This site asks a binder to do two things at once: cover greasy side chains from helices and loops, and satisfy the charges and exposed backbone scattered among them. The target is a nucleotidyltransferase family protein from Parabacteroides, and the binder is a nanobody. All structures and binding effects described here were computed, and only experiments could confirm them.

Target sequence: MKSLQEIIEILRIYKQETSTKYGIRKLGIFGSVARGEQTPNSDLDIFVDIQVPNPYILGDIHDDLEERTGYKIDLLRLRDNLNSLLYKNIQKDGILV

Starting nanobody: QVQLVESGGGLVQPGGSLRLSCAASGSISSIFTMGWYRQAPGEQRESVASMNRIGYATYADSVKGRFTISRDNAKNTVALQMNSLKPEDTAVYYCHAFTLDPDGHYDYWGQGTQVTVSS

Predicted structure:
């Protein structure tokens, strides 16, 4: 099980490598892993802001991060009219990389 | 709207210390990240340190061990203690806040404070 610091470093490097390719403006984590409350079966909750919303790009980011982190990824694109529970969860404990 | 007001910059000798401070006001309930960026002449603005609402801090590799970010959520302030300053730390330092609202997400910036490290 990777530490929070290890996961953040993986995401930081990933953002640095791919931000121009995918138009990534923001990348971060939230939820149980961001709070240090993960269990062995926890998903990794990731939020991303991309310049052009594109499901193929989101799919690529999801697959890349699953491969690099070894976690099952729940990927959320930041957008207008975000579900109130989701945006509150990000506000509560979100870590921007 | 969020307003950020920073203070604490100045001129200091190599090896010295400075403490930057920033206060947020306005629509502050949606801020989840506060932090510091810096920009030297001819360079891109880079992240220096940031902290989320529950106190998790991140640092640029170049400042780890020398800089410490702290945040007071009750006062909506963030501070950067800068120790063992080097000439390469010379830059304009900007307070940063990132907000998330139901209608969007936004970056807010202070006007910047100059830090100069020179003998």
């Amino acid at each position: 099980m990777k530490s929070l610091q290890e996961i953040i470093e993986i995401l930081r490097i990933y953002k640095q490598e791919t931000s121009t390719k995918y138009g990534i403006r923001k990348l971060g984590i939230f939820g149980s892993v961001a709070r240090g409350e993960q269990t062995p079966n926890s998903d990794l909750d990731i939020f991303v802001d991309i310049q052009v919303p594109n499901p193929y790009i989101l799919g690529d980011i999801h697959d890349d991060l699953e491969e690099r982190t070894g976690y099952k990824i729940d990927l959320l694109r930041l957008r207008d009219n975000l579900n109130s529970l989701l945006y509150k969860n990000i506000q509560k404990d979100g870590i921007l990389v | 709207q969020v307003q950020l007001v920073e203070s604490g910059g100045g001129l200091v000798q190599p090896g010295g210390s400075l403490r930057l401070s920033c206060a947020a006001s306005g629509s502050i309930s949606s801020i989840f990240t506060m932090g510091w960026y810096r920009q030297a002449p001819g360079e891109q603005r880079e992240s220096v340190a940031s902290m989320n609402r529950i106190g998790y801090a991140t640092y640029a590799d170049s400042v780890k061990g020398r800089f410490t970010i702290s945040r007071d959520n009750a006062k909506n302030t963030v501070a950067l203690q800068m120790n063992s300053l080097k000439p390469e730390d010379t830059a304009v330092y900007y307070c940063h806040a990132f907000t998330l609202d139901p209608d969007g997400h936004y970056d807010y910036w202070g006007q910047g404070t100059q830090v100069t490290v020179s003998s």

On the target, Leu4, Ile8, Ile90, Ile95 and Leu96 offered hydrophobic surface, while Arg12, Lys26, Arg35, Asp49 and Asp93 brought charge. In the starting model, the nanobody's CDR1 residue Phe32 lay against target Phe47 and Ile90. From CDR2, Asn52 hydrogen-bonded through its side chain to the backbone of target Asp93 and Gly94, and Tyr56 covered Leu4, Ile8 and Ile95. CDR3 supplied Phe98, Leu100 and His105, plus a salt bridge from Asp107 to target Lys26.

## Arg53 in CDR2

When the R53F swap was put into the binder, predicted affinity for the target fell sharply, so the working design stayed as it was. Binder Arg53 had only grazed target Gln91 and Lys92, and Phe53 did the same. Nearby, Asn52 lost its contact with target Ile95, Ile54 with Arg35, and Phe98 with Leu96. Those losses may have contributed, but the contacts at position 53 itself did not explain the drop.

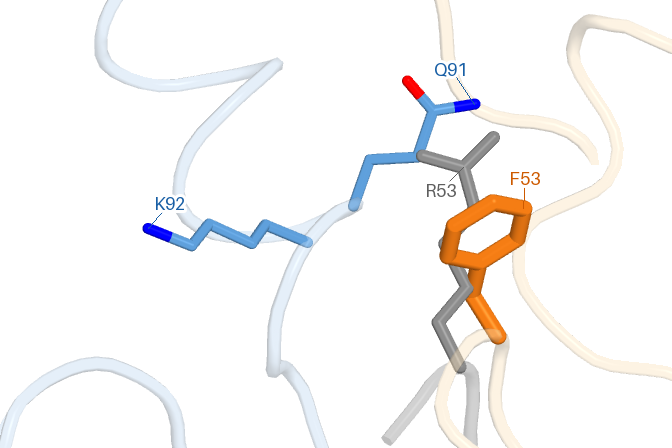
Close-up of R53F, with the old side chain in gray, the new one in orange, and target residues Gln91 and Lys92 in blue. Dashes in these pictures mark polar contacts in a single prediction; some don't hold up in repeat predictions, and the text doesn't count them.

## Phe32 and Thr33 in CDR1

Predicted binding to the target under F32V/T33Y was badly impaired, and the working design was kept. Binder Phe32 had covered target Phe47, Ile90, Gln91 and Gly94, while Thr33 lightly met Gly94 and Leu96. The model gave no reliable placement for the mutant, so its new contacts could not be read. One swap shrank a side chain and the other enlarged one; either change of size could have hurt.

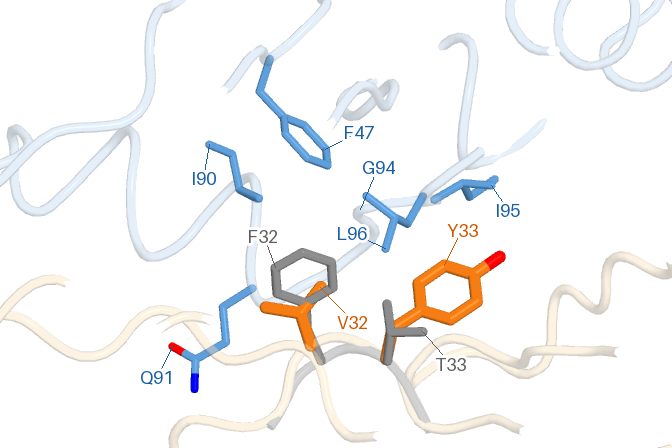
Close-up of F32V/T33Y near target residues Phe47, Ile90, Gln91, Gly94, Ile95 and Leu96.

## Ile54 in CDR2 and His105 in CDR3

Mutant I54R/H105F: target binding was predicted to be enhanced, and both swaps entered the working design. Binder Arg54 kept Ile54's contacts with target Arg35 and Asp93 and added a salt bridge to Asp93. Phe105 gave up His105's hydrogen bond to target Asp49, but still touched Asp49 and Leu78 and reached Arg79. The added charge pairing and the larger aromatic surface were both plausible sources of the gain, which could not be divided between them.

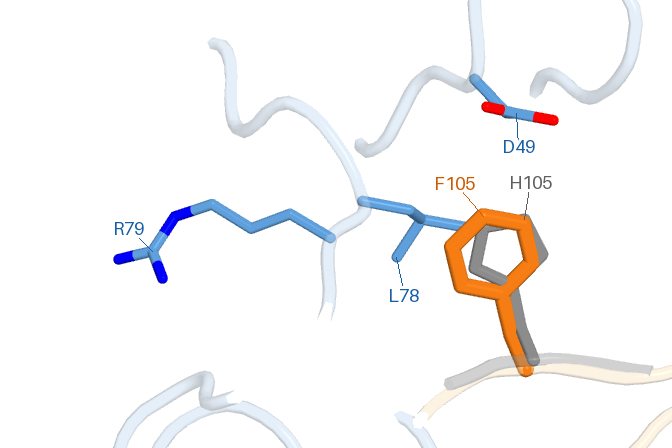
Close-up of H105F beside target residues Asp49, Leu78 and Arg79.

## Phe32 in CDR1

When F32L was put into the binder, predicted affinity for the target rose, and the swap was carried forward. Binder Leu32 kept contact with target Ile90, Gln91 and Gly94 but let go of Phe47. A shorter contact list does not explain a gain. It suggests only that a smaller hydrophobic side chain was enough here.

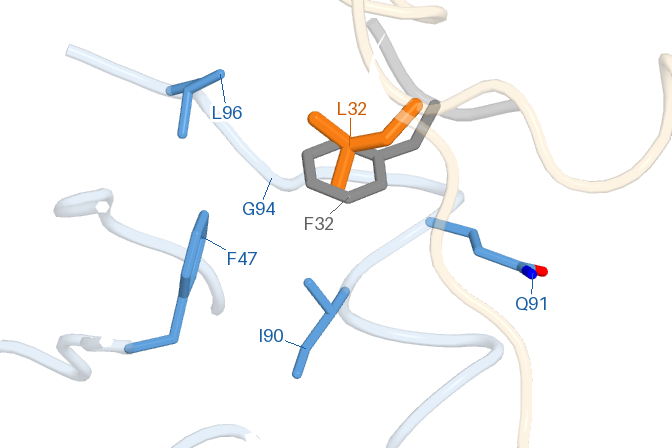
Close-up of F32L with target residues Phe47, Ile90, Gln91, Gly94 and Leu96.

## Asp101 in CDR3

Binding to the target under D101S was predicted to be about the same, and the working design did not change. Binder Asp101 had made a hydrogen bond to target Tyr87 through its own backbone. Ser101 lost that bond and only skimmed Tyr87 and Gln91. The bond had probably contributed little.

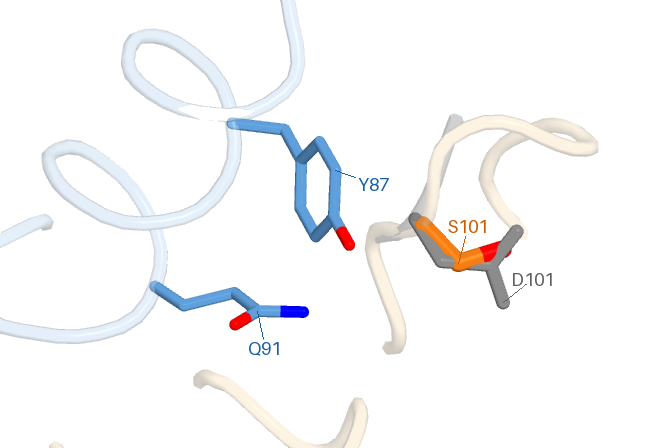
Close-up of D101S near target residues Tyr87 and Gln91.

## Thr58 in CDR2

Mutant T58W: target binding was predicted to be preserved, with no gain to carry forward. Binder Thr58 had lightly touched target Ile8, whereas Trp58 lay against Arg12. The bulky ring found a charged neighbor rather than the hydrophobic one, which may be why its extra size brought no benefit.

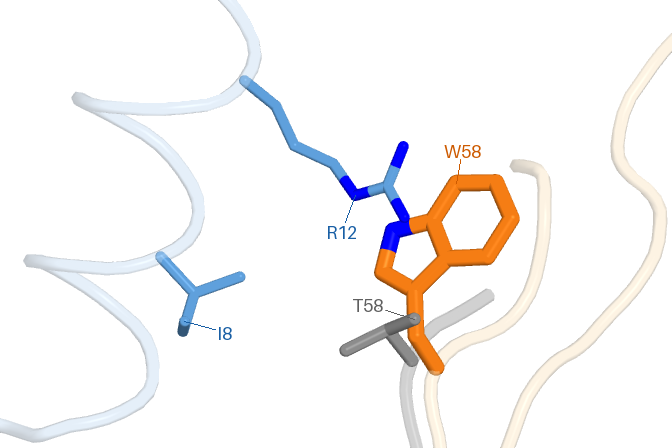
Close-up of T58W with target residues Ile8 and Arg12.

## Thr33 in CDR1

When T33L was put into the binder, predicted affinity for the target fell far, and the working design was retained. Binder Leu33 made firmer contact with target Leu96 than Thr33 had. Meanwhile Asn52 lost its side-chain hydrogen bond to the backbone of target Asp93, and Phe98 lost contact with Leu96. The larger side chain probably gained its own contact at its neighbors' expense.

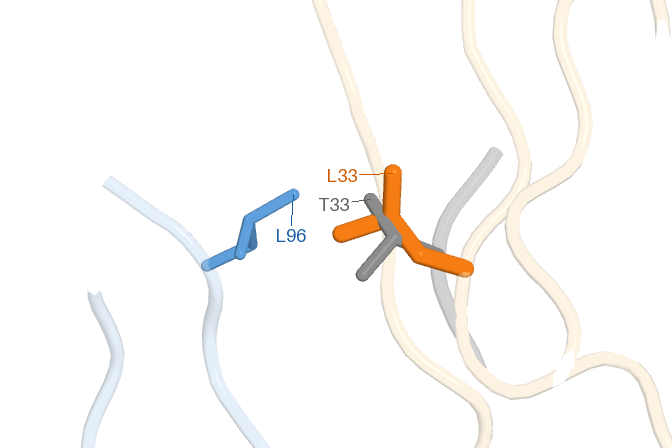
Close-up of T33L beside target residue Leu96.

## Asn52 in CDR2

Predicted binding to the target under N52L was severely impaired, so Asn52 stayed. Binder Leu52 touched target Ile8, Ile95 and Val97, but could not replace the asparagine side chain's hydrogen bonds to the backbone of Asp93 and Gly94. Thr33 and Arg53 gained side-chain bonds to the backbone of target Leu96 and Ile90, while Leu32 lost contact with Ile90 and Gln91. Losing a polar side chain beside exposed backbone was the likeliest cost.

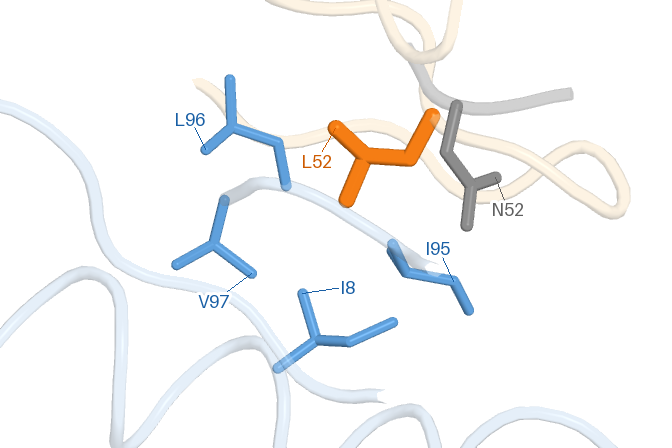
Close-up of N52L, with the old binder laid onto the new pose, near target residues Ile8, Ile95, Leu96 and Val97.

## Thr58 in CDR2, a second swap

Mutant T58V: target binding was predicted to be enhanced, and Val58 joined the working design. Where binder Thr58 had only brushed target Ile8, Val58 made a proper contact. Thr33 also settled against target Leu96, and framework Lys64 formed a salt bridge with Glu9. A compact hydrophobic side chain plausibly suited Ile8 better than threonine's polar one.

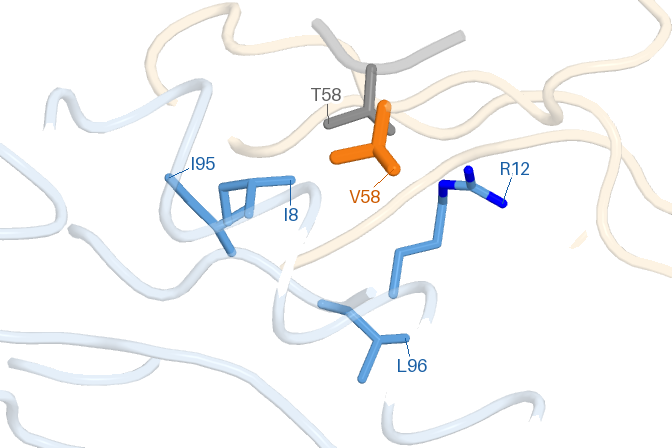
Close-up of T58V with target residues Ile8, Arg12, Ile95 and Leu96.

## Leu100 and Phe105 in CDR3

When L100H/F105D was put into the binder, predicted affinity for the target fell steeply, and neither swap was kept. Binder Leu100 had covered target Leu82, Tyr87 and Ile90; His100 lost Leu82, and its backbone hydrogen bond moved from Gln91 to Tyr87. Asp105 kept Leu78 but lost Asp49 and Arg79. Replacing an aromatic ring with a negative charge near Asp49 was a plausible penalty, though the pair left the blame shared.

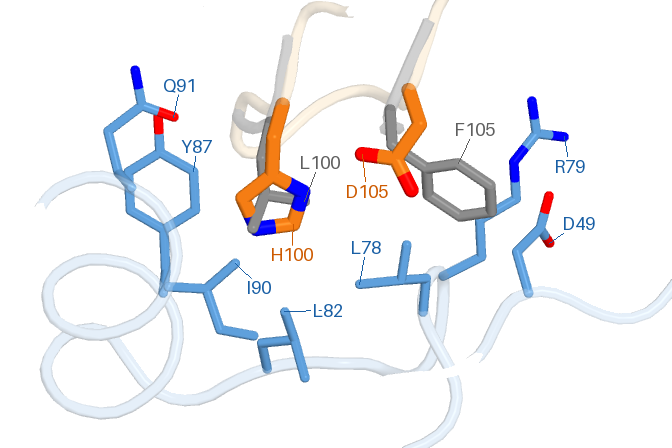
Close-up of L100H/F105D with target residues Asp49, Leu78, Arg79, Leu82, Tyr87, Ile90 and Gln91.

## Ser50 and Tyr56 in CDR2

Binding to the target under S50L/Y56R was predicted to be impaired, and the working design stood. Binder Leu50 gained contact with target Leu96, which Ser50 had scarcely met. Arg56 held on to Leu4 and Ile95 but lost Tyr56's contact with Ile8. A charged side chain probably suited that hydrophobic patch less well, although the effect of Leu50 was not separated out.

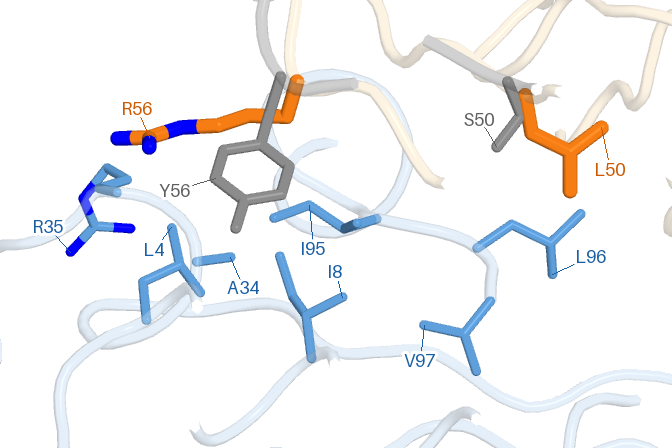
Close-up of S50L/Y56R near target residues Leu4, Ile8, Ala34, Arg35, Ile95, Leu96 and Val97.

## Asp107 in CDR3

Mutant D107E: target binding was predicted to be diminished, and Asp107 was retained. Binder Glu107 preserved the salt bridge to target Lys26 and even touched more of that lysine. The contacts therefore did not explain the loss; the longer side chain may simply have fitted less well.

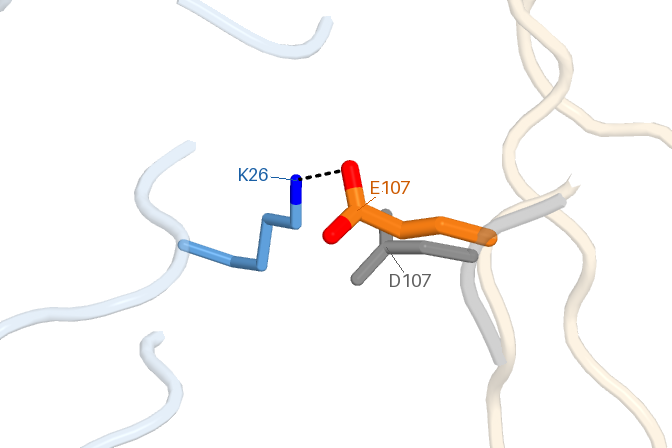
Close-up of D107E beside target residue Lys26.

## Tyr56 in CDR2 and Phe105 in CDR3

When Y56F/F105H was put into the binder, predicted affinity for the target fell heavily, and the working design was unchanged. Binder Phe56 kept Tyr56's contacts with target Leu4, Ile8 and Ile95 and added Gln5. His105, however, held no lasting contact where Phe105 had met Asp49, Leu78 and Arg79, and Pro102 lost its backbone pairing with target Asn81. The loss of aromatic contact at 105 was a likely contributor, but the swaps were not tested apart.

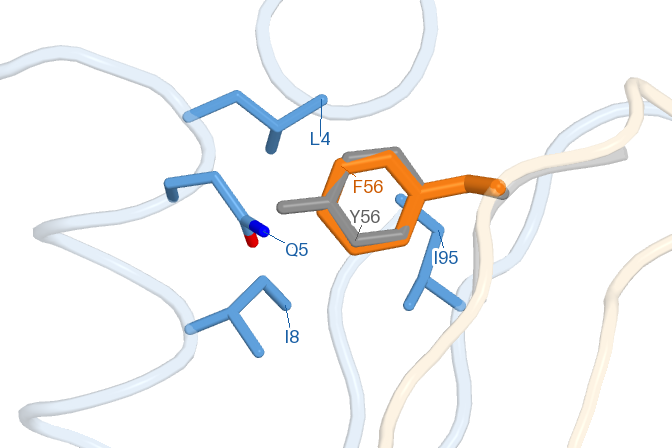
Close-up of Y56F with target residues Leu4, Gln5, Ile8 and Ile95.

## Asn52 in CDR2, a second swap

Predicted binding to the target under N52K was badly impaired, and Asn52 was kept again. Binder Lys52 still hydrogen-bonded through its side chain to the backbone of target Asp93, but lost the bond to Gly94. Arg54 also lost its packing against target Arg35 and Asp93. Lysine's greater length and charge probably made it a poor stand-in for compact, neutral asparagine.

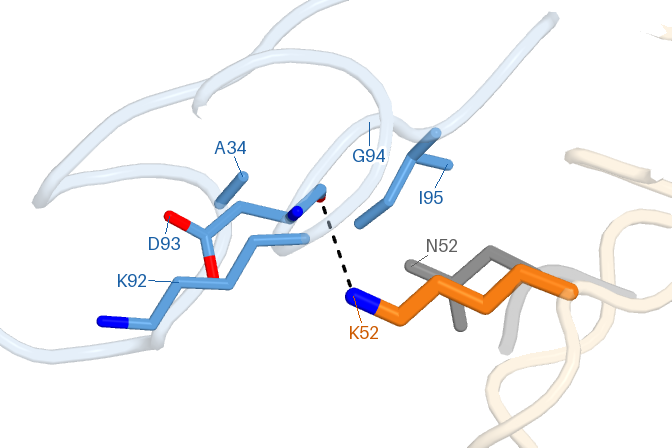
Close-up of N52K near target residues Ala34, Lys92, Asp93, Gly94 and Ile95.

## Ser50 in CDR2

Mutant S50K: target binding was predicted to be preserved, so the working design remained in place. Binder Lys50 touched target Leu96 and Val97 and hydrogen-bonded through its side chain to the backbone of Val97. It also came close to target Lys15, and repulsion between the two positive charges may have cancelled the benefit.

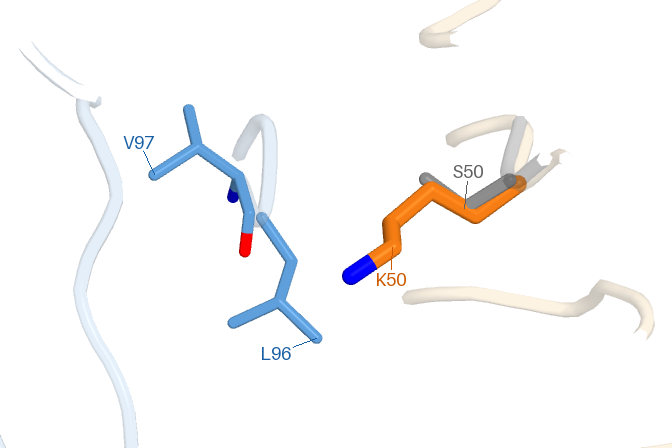
Close-up of S50K with target residues Leu96 and Val97.

## Val58 in CDR2 and Phe105 in CDR3

When V58D/F105H was put into the binder, predicted affinity for the target fell far, and both original residues stayed. Binder Val58 had met target Ile8, and Phe105 had met Asp49, Leu78 and Arg79. The mutant had no dependable modelled placement, so replacement contacts could not be described. Putting a charge where valine had faced Ile8 was a plausible problem, but F105H could also have contributed.

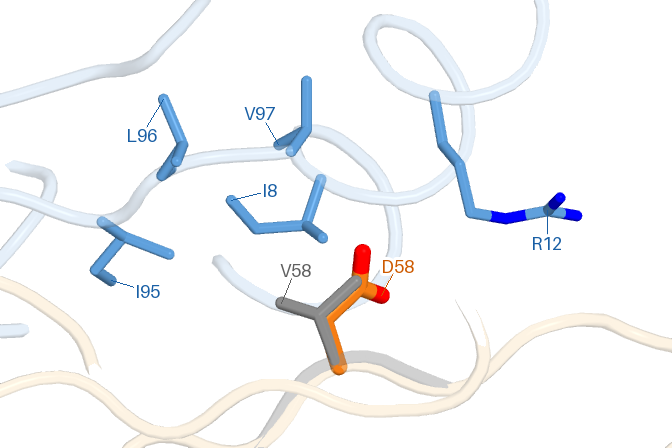
Close-up of V58D, with the variant laid onto the earlier design's pose, near target residues Ile8, Arg12, Ile95, Leu96 and Val97.

## Leu100 in CDR3

Binding to the target under L100S was predicted to be about the same, and Leu100 was kept. Binder Ser100 gave up contact with target Leu82 and Ile90, retained its backbone hydrogen bond to Gln91, and gained a side-chain bond to the backbone of Tyr87. Phe105 shifted onto Leu82 and Ile90, leaving Asp49 and Arg79. The new polar bond and the shifted ring may have offset the lost leucine surface.

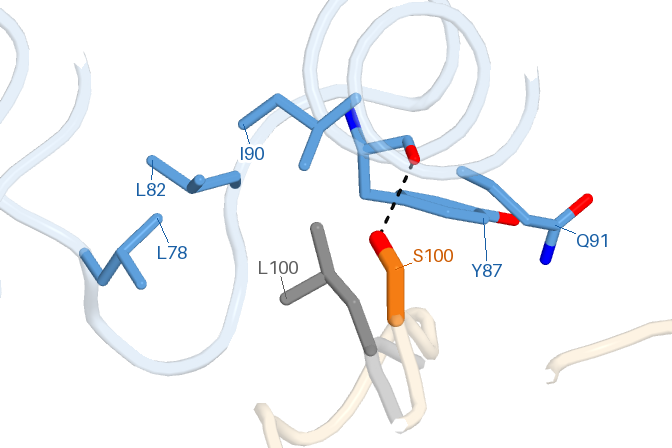
Close-up of L100S with target residues Leu78, Leu82, Tyr87, Ile90 and Gln91.

## The resulting design

The best design overall carried F32L, I54R, T58V and H105F, and its predicted binding was far better than the starting nanobody's.

Final nanobody: QVQLVESGGGLVQPGGSLRLSCAASGSISSILTMGWYRQAPGEQRESVASMNRRGYAVYADSVKGRFTISRDNAKNTVALQMNSLKPEDTAVYYCHAFTLDPDGFYDYWGQGTQVTVSS

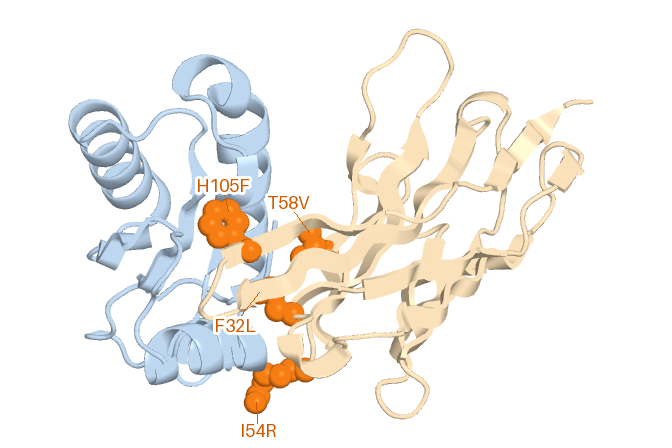
The whole final complex, with the target in pale blue, the binder in pale orange, and the side chains that differ from the start as orange spheres.

## What this target wants from a binder

The predictions favored keeping Asn52 above all in CDR2: its compact polar side chain served the backbone of target Asp93 and Gly94, and neither leucine nor lysine replaced it. At 58, a small hydrophobic residue facing Ile8 did best; tryptophan added nothing, and aspartate looked risky, though it was tested only alongside F105H. Tyr56 was best left alone, since both swaps there came in losing pairs.

In CDR1, leucine was favored at 32 and small threonine at 33. Arg53 also deserved keeping, for reasons its contacts did not show.

In CDR3, Asp107 was preferred over glutamate opposite Lys26. Phenylalanine looked favorable at 105, and histidine or aspartate there was best avoided, though every test involved a second swap. Arg54, with its salt bridge to Asp93, was promising but never isolated from H105F. Positions 50, 100 and 101 tolerated some change: S50K, L100S and D101S each left predicted binding about level. The broader caution is to avoid gaining one contact by disturbing its neighbors, as T33L appeared to do.